The target is ribosome maturation factor RimM from Bacilli, possibly a single domain of it, with the sequence: MTYFNVGEIVNTHGIRGEVKVLATTDFTEERFVPGQVLYVSQKNSSPVKLTVKRHWSQKQFEILAFEEINDINEVEKYKGAQLQITSEQQSPLEEGAYYYREIIGLEVYSLEDELLGTISEVMETGANDVWVVKRPNGKEVLLPAIKDVIKKVDLEQQCVIVDWLEGLDEQ

The starting design is a 74-residue minibinder with the sequence: RPKNRYNARVVVFPKDNMLVLVFDSEEDQDRLIEDGEDAVREIARLENFTFKGIEHMEAGRLKRSYYVVLRLEQ

Modelled complex:
Amino acid sequence: MTYFNVGEIVNTHGIRGEVKVLATTDFTEERFVPGQVLYVSQKNSSPVKLTVKRHWSQKQFEILAFEEINDINEVEKYKGAQLQITSEQQSPLEEGAYYYREIIGLEVYSLEDELLGTISEVMETGANDVWVVKRPNGKEVLLPAIKDVIKKVDLEQQCVIVDWLEGLDEQ
Amino acid sequence: RPKNRYNARVVVFPKDNMLVLVFDSEEDQDRLIEDGEDAVREIARLENFTFKGIEHMEAGRLKRSYYVVLRLEQ
């Protein structure tokens, strides 16, 4: 069972066991929906399963209340802890958030099933990642990893389907 | 293509407001980062586009090259 971070508990909020969370996912509405199960991970402790009762955003923070918790004393110990989800909880919308090892080496095909090359490297950014495609002729072409360009990632078949925009070969 | 002072390969994604710069040397990457927005505006002039400001700038490295990726405000 693999865990993925979705936020860090940075402080308590109020006196009824709410917490301030600095999200590390862009999918906060899906990840913090009431009823969602989250795991609180701390060093040298087994993850603690909590169920989201309420969620709202406050500037840069997400505020969470949990069904299992009603008192600030029950959450003070979680300051600095990671909030996590399991791999089974990952939605299809988060399939675009692949480990870079899984992306490097994939064959790239056009919407017309033409082999365009292989992903050789990934430029990690705080915004949109950029994938480097090594063409059969050795030229490297940069692709922004966005929904309009990346149509499908198939890890079983080790390929990616892209909308190969005009001008990409003129880089 | 016109060469710029930073010897950067310039790739523009206009629809996404993205600019990607690729360098063969860390020194050239460092010079661009040090010069900041002035460097980006010089490259923009050479590539014949404009922008209002820089929303995000990330620098990194690949196996044999260095990069700067920018998201621009229009």

The site on RimM comprises strand residues, including E121, M123, V130, L142 and P144, the loop from E124 to N128, and nearby residues such as I146, V149, L165 and Q171. The binder meets it mainly with four strands. Binder residues V11, F13 and V20 gather around target L142, while H56, E58, Y67 and V69 lie along the target stretch from M123 to G126. All structures and changes in binding described here are computed predictions, not measurements. Each variant is made from, and compared with, the best design so far, called the parent sequence.

The first variant combines R1H and V11Y. Binder R1, in a loop, rests against target Q171, and V11, on the first strand, touches both L142 and Q171. Predicted binding is weaker, and the starting design remains the parent sequence. The variant cannot be placed reliably on the target. Tyrosine may be too large for the space valine fills, but its effect cannot be separated from that of R1H.

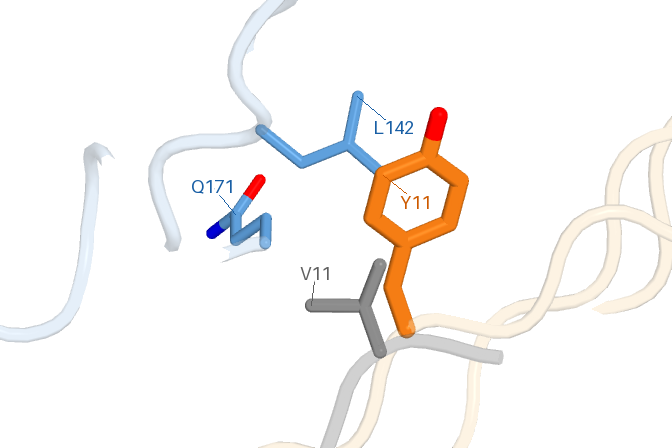
V11Y beside target L142 and Q171, with the old side chain in gray, the new one in orange and target residues in blue. These views use one predicted model apiece and draw its polar contacts as dashes; some don't hold up in repeat predictions, and the text doesn't count them.

V11T is next paired with H56Y, replacing the same valine and a third-strand histidine that lies against target G126. This variant is expected to be a weaker binder and is set aside. Its bound arrangement is uncertain. Threonine keeps the shape of valine but would bring a hydroxyl toward the nonpolar target L142, a plausible cost, although the larger ring at position 56 could also be responsible.

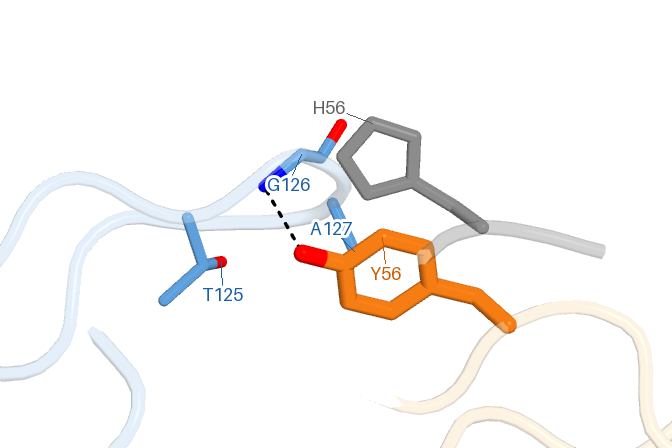
H56Y with target T125, G126 and A127.

The single edit Y67W changes a fourth-strand tyrosine that contacts target M123 and hydrogen-bonds to the backbone of E124. Predicted affinity is lower, so the parent sequence stands. No dependable model of the complex emerges. Tryptophan lacks the tyrosine hydroxyl, and in this background its broader ring may not find enough packing to compensate.

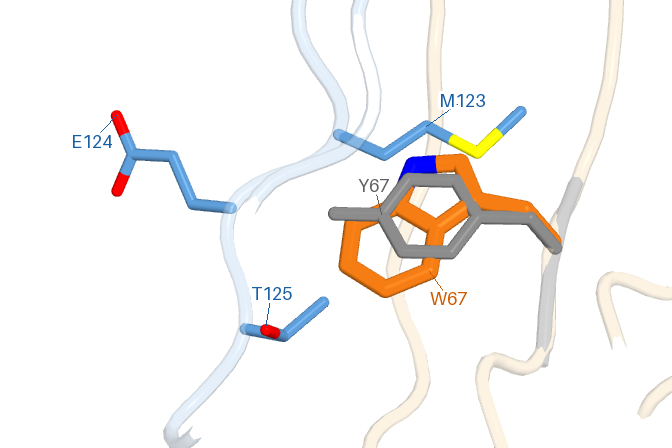
Y67W overlaid on the parent pose, with target M123, E124 and T125.

E58S and R71F are introduced together. Binder E58, on the third strand, sits against target T125, while R71, on the fourth, only grazes A127. Predicted binding is stronger, and both edits enter the parent sequence. The binder shifts on the target: S58 keeps the T125 contact and hydrogen-bonds to the E124 backbone, and F71 covers T125, A127 and N128. Binder M18 moves from target N128 to V130, and V69 reaches target M123. A small hydroxyl and a flat ring probably fit this loop better than long charged side chains, though neither edit is tested alone.

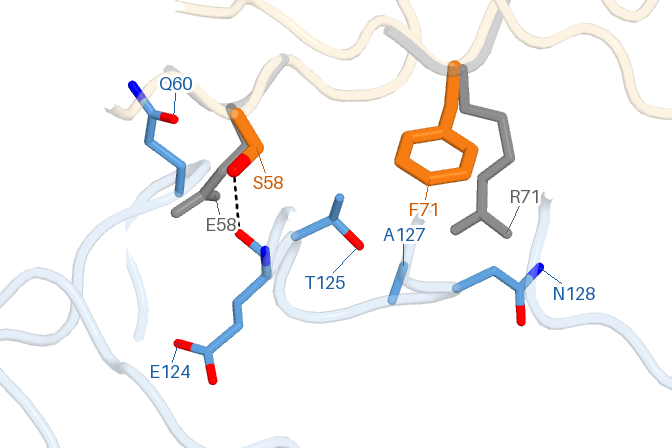
E58S and R71F near target E124, T125, A127 and N128, with the earlier binder overlaid on the new pose.

Another variant carries F51Y and F71K. Binder F51 is a loop residue with no persistent target contact, whereas F71 lies across target T125, A127 and N128. Predicted affinity falls, and neither edit is kept. Neither Y51 nor K71 engages the target steadily. Binder M18 also loses its packing with target V130 and P144, as does K63 with E121. Removal of the ring at position 71 is the likelier cause, given its place in the interface.

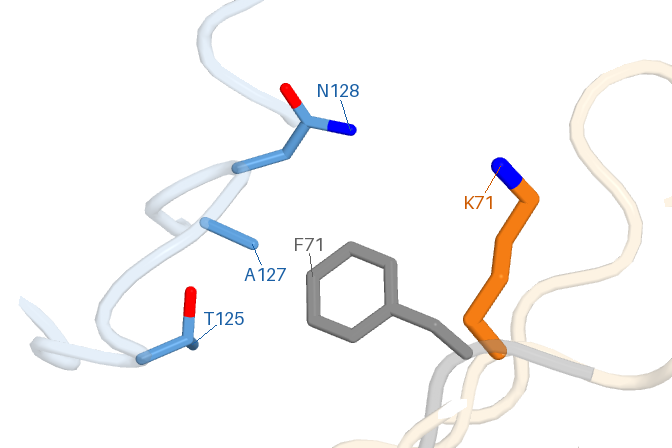
F71K beside target T125, A127 and N128.

Y67W is now combined with M57F. Binder Y67 is the tyrosine beside target M123 and E124, and M57, on the third strand, makes no lasting contact. The result is expected to be a stronger binder and becomes the parent sequence. W67 spreads over target M123, E124 and T125, while F57 stays out of the interface. Binder M18 returns from target V130 to N128, S58 loses its bond to E124, and V69 leaves M123. Because Y67W alone lowers predicted affinity in the starting design, the gain may depend on M57F, on the setting created by S58 and F71, or on both.

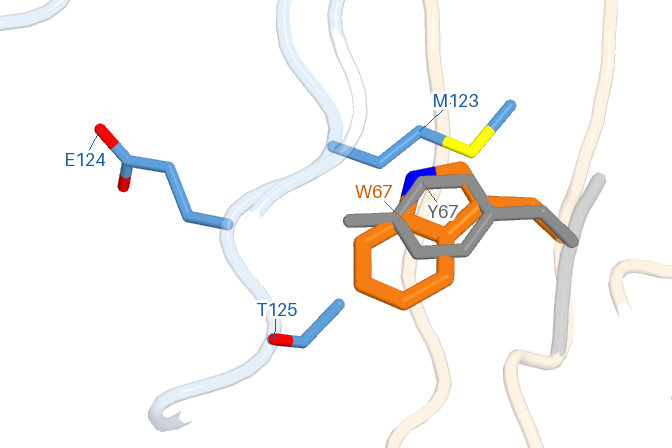
Y67W with target M123, E124 and T125.

W67R puts arginine in place of the tryptophan that spans target M123, E124 and T125. Predicted binding is much weaker, and W67 is retained. The variant has no well-defined position on the target. Although acidic target residues lie nearby, a flexible cation apparently cannot substitute for a broad ring against methionine and the adjoining loop.

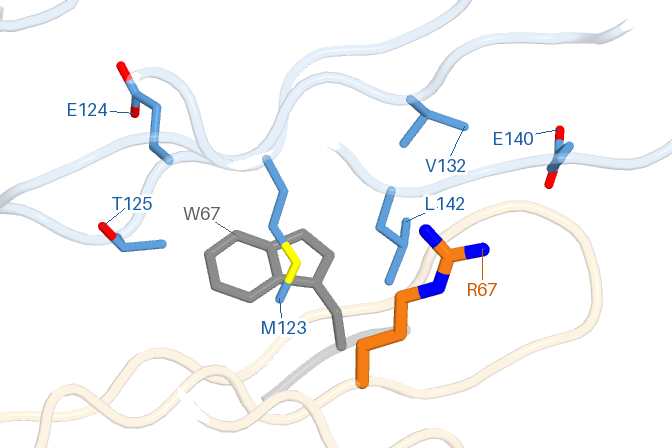
W67R among target M123, E124, T125, V132, E140 and L142.

F13M and K63R alter separate parts of the interface. Binder F13, on the first strand, contacts target L142 and P144, and loop residue K63 forms a backbone hydrogen bond with target E121. Predicted affinity is far lower, so both edits are dropped. The complex is too uncertain to assign new contacts. Arginine preserves the charge and could keep a backbone bond, which makes loss of the aromatic ring the more plausible cause, though this pair does not isolate it.

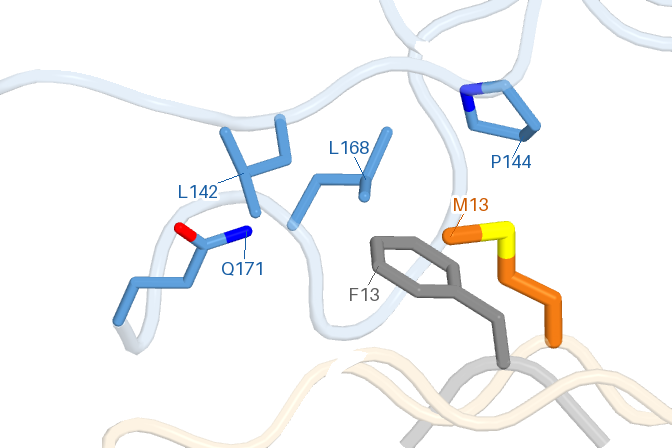
F13M with target L142, P144, L168 and Q171.

F71K is then made on its own, at a point where the phenylalanine touches target T125 and A127. The variant is expected to be a much weaker binder, and the parent sequence is unchanged. No reliable placement is obtained, but here the loss belongs to a single edit. This target loop seems to offer a surface for a ring and little to reward a lysine charge.

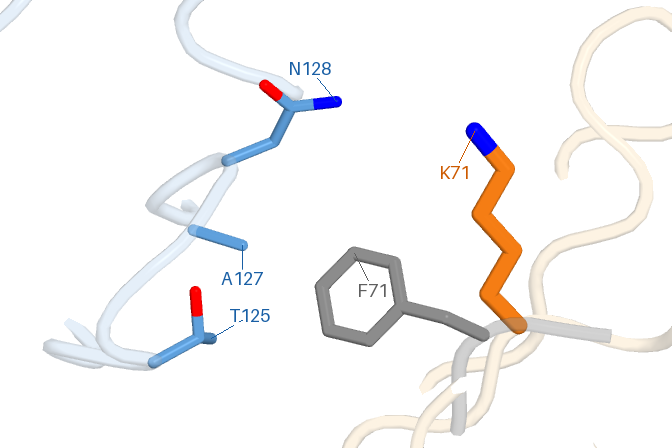
F71K overlaid on the parent pose, beside target T125, A127 and N128.

K3F and R61K change a binder loop residue and a third-strand residue, neither in steady contact with the target. Predicted binding is far weaker, and the edits are discarded. The binding mode becomes uncertain, and the contacts do not explain the result. An effect on the binder's own fold is one possibility.

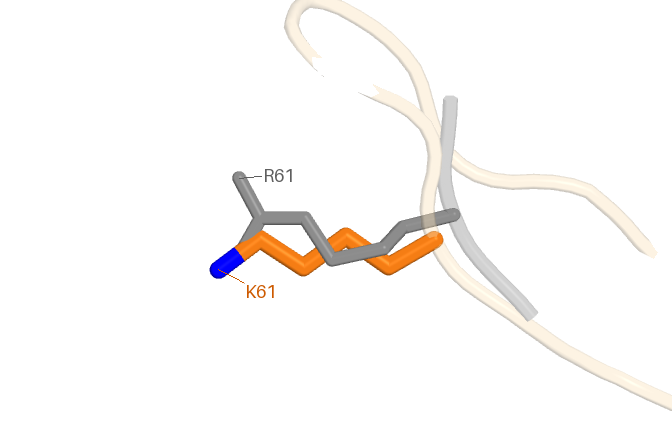
R61K overlaid on the parent pose, with no target residue near enough to be drawn.

W67V and F71T exchange two fourth-strand rings for short branched side chains. W67 lies on target M123, E124 and T125, and F71 on T125 and A127. Predicted affinity drops sharply, so both rings stay. The variant cannot be positioned with confidence. Valine and threonine are probably too short to cover the same surface, although the share of each edit is unknown.

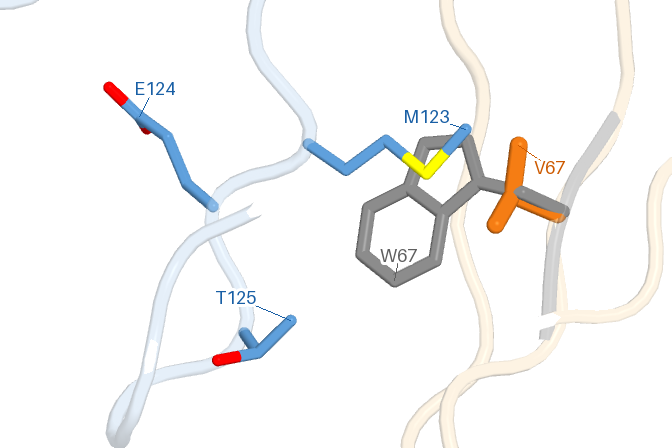
W67V overlaid on the parent pose, with target M123, E124 and T125.

D16F replaces a binder loop aspartate that only brushes target P144 and I146. Predicted binding is much stronger, and the edit is carried forward. F16 settles against target P144, I146, V149 and L165. The likely reason is that a ring can bury this hydrophobic patch, whereas a carboxylate is costly to remove from water and may be repelled by target D148. The gain comes even though binder R9 loses its hydrogen bonds to target Q171 and the E140 backbone, and M18 its contact with N128.

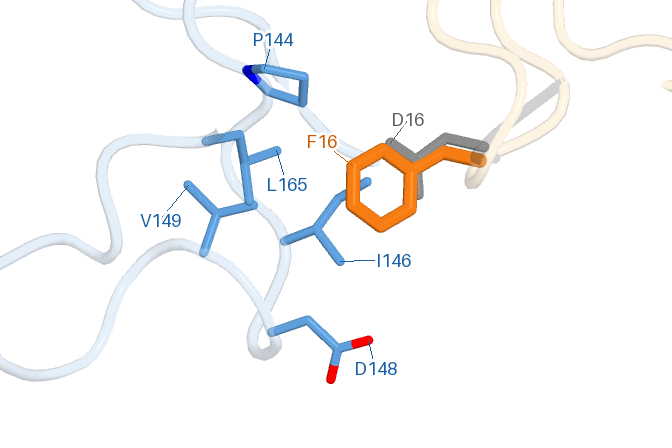
D16F with target P144, I146, D148, V149 and L165.

F71Y adds a hydroxyl to the ring that, in the new parent sequence, rests on target A127 and N128. Predicted affinity is lower, and phenylalanine is kept. Y71 still touches A127, but its packing against N128 gives way to a hydrogen bond with that residue's backbone. The bond may not repay the lost packing and the cost of stripping water from the hydroxyl.

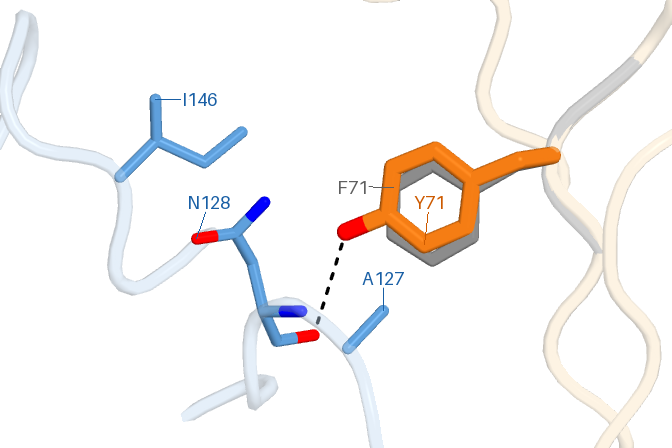
F71Y near target A127, N128 and I146, with the earlier binder overlaid on the new pose.

V20F and V22M enlarge two valines on the binder's second strand. V20 sits against target M123 and L142, which V22 only just reaches. This variant is expected to be a far weaker binder and is not retained. Its contacts cannot be established. The extra bulk may hold the two proteins apart where they already fit closely, and either edit could contribute.

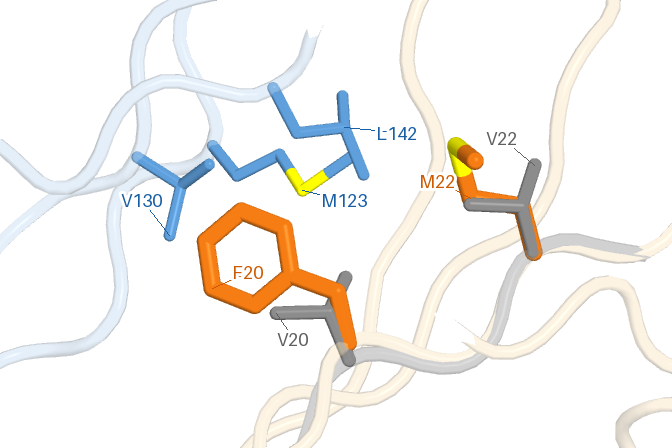
V20F and V22M overlaid on the parent pose, with target M123, V130 and L142.

F13M is next tested alone, replacing the ring that contacts target L142 and P144. Predicted binding is much weaker, so F13 stays. M13 touches the same target residues. Elsewhere, a hydrogen bond to the target T125 backbone passes from binder H56 to S58, and F71 gains contact with T125. These changes do not account for so large a loss, but a rigid ring may cover leucine and proline more fully than a flexible chain does.

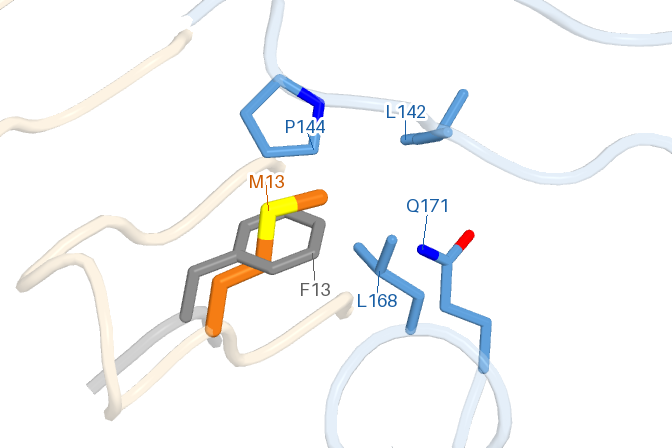
F13M beside target L142, P144, L168 and Q171.

V69Y changes the fourth-strand valine that lies against target T125 and V130. Predicted affinity is far lower, leaving the parent sequence as it is. Y69 keeps both partners, but binder F16 loses contact with target P144. The larger side chain may disturb the seating of the binder enough to loosen packing elsewhere.

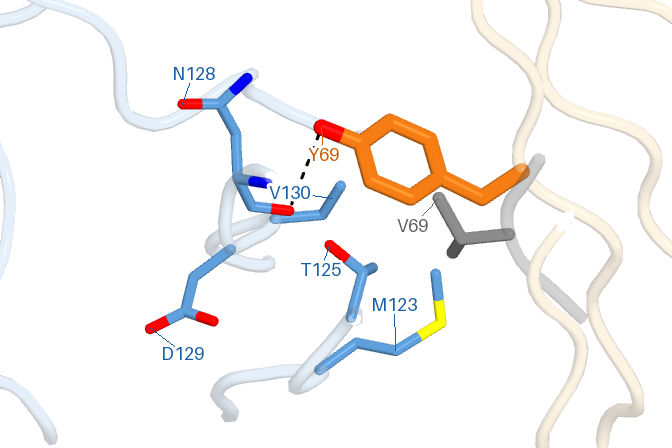
V69Y among target M123, T125, N128, D129 and V130.

K15H is paired with V69H. Binder K15, in a loop, makes only marginal contact with target D148, while V69 meets target T125 and V130. The variant is expected to be a much weaker binder, and neither edit is adopted. H15 has no steady partner, and H69 touches T125 but not V130. Binder S58 trades packing on target T125 for a hydrogen bond to its backbone. Together with V69Y, this suggests that position 69 suits a compact nonpolar residue, although losing the positive charge near D148 may also matter.

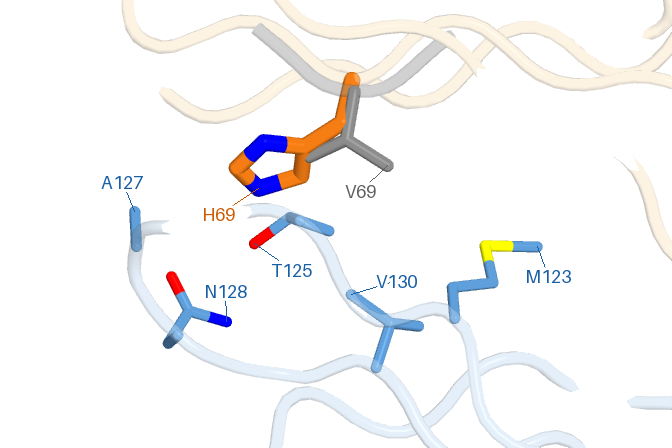
V69H with target M123, T125, A127, N128 and V130.

The best design of the series carries D16F, M57F, E58S, Y67W and R71F. Its predicted affinity is far higher than that of the starting design, and its interface is modelled with confidence. Its sequence is: RPKNRYNARVVVFPKFNMLVLVFDSEEDQDRLIEDGEDAVREIARLENFTFKGIEHFSAGRLKRSYWVVLFLEQ

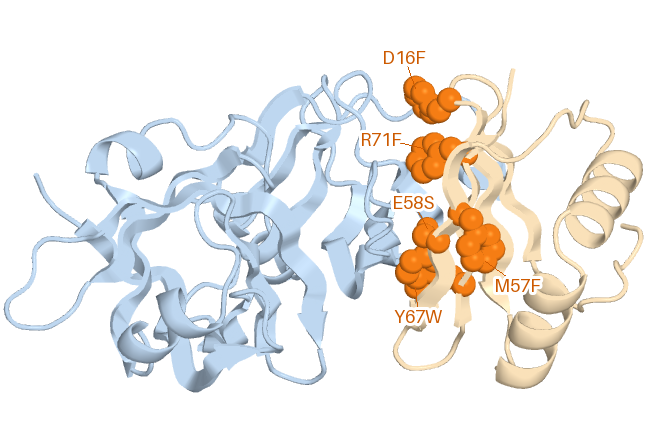
The whole final complex, with the target in pale blue, the binder in pale orange and side chains that differ from the start as orange spheres.

The predictions favor a binder that covers the nonpolar surfaces of RimM with aromatic rings and keeps compact residues between them. Phenylalanine at binder position 16, against target P144, I146, V149 and L165, gives the clearest gain from a single edit. Phenylalanine is also preferred at position 13, over target L142 and P144, and at position 71, over A127 and N128. Tryptophan at position 67 suits target M123 to T125, but is favored only in the company of F57, S58 and F71. Valines at binder positions 11, 20 and 69 complete the packing around target L142, M123 and V130, with the most direct evidence at 69. Binder H56 and K63 supply hydrogen bonds to target T125 and E121, and the small S58 fits beside T125.

The predictions disfavor positively charged side chains at binder positions 67 and 71, methionine in place of the ring at 13, aspartate at 16, and bulky replacements for the interface valines. They also caution against trading close packing for an added hydrogen bond, and against assuming that residues outside the interface can be changed freely.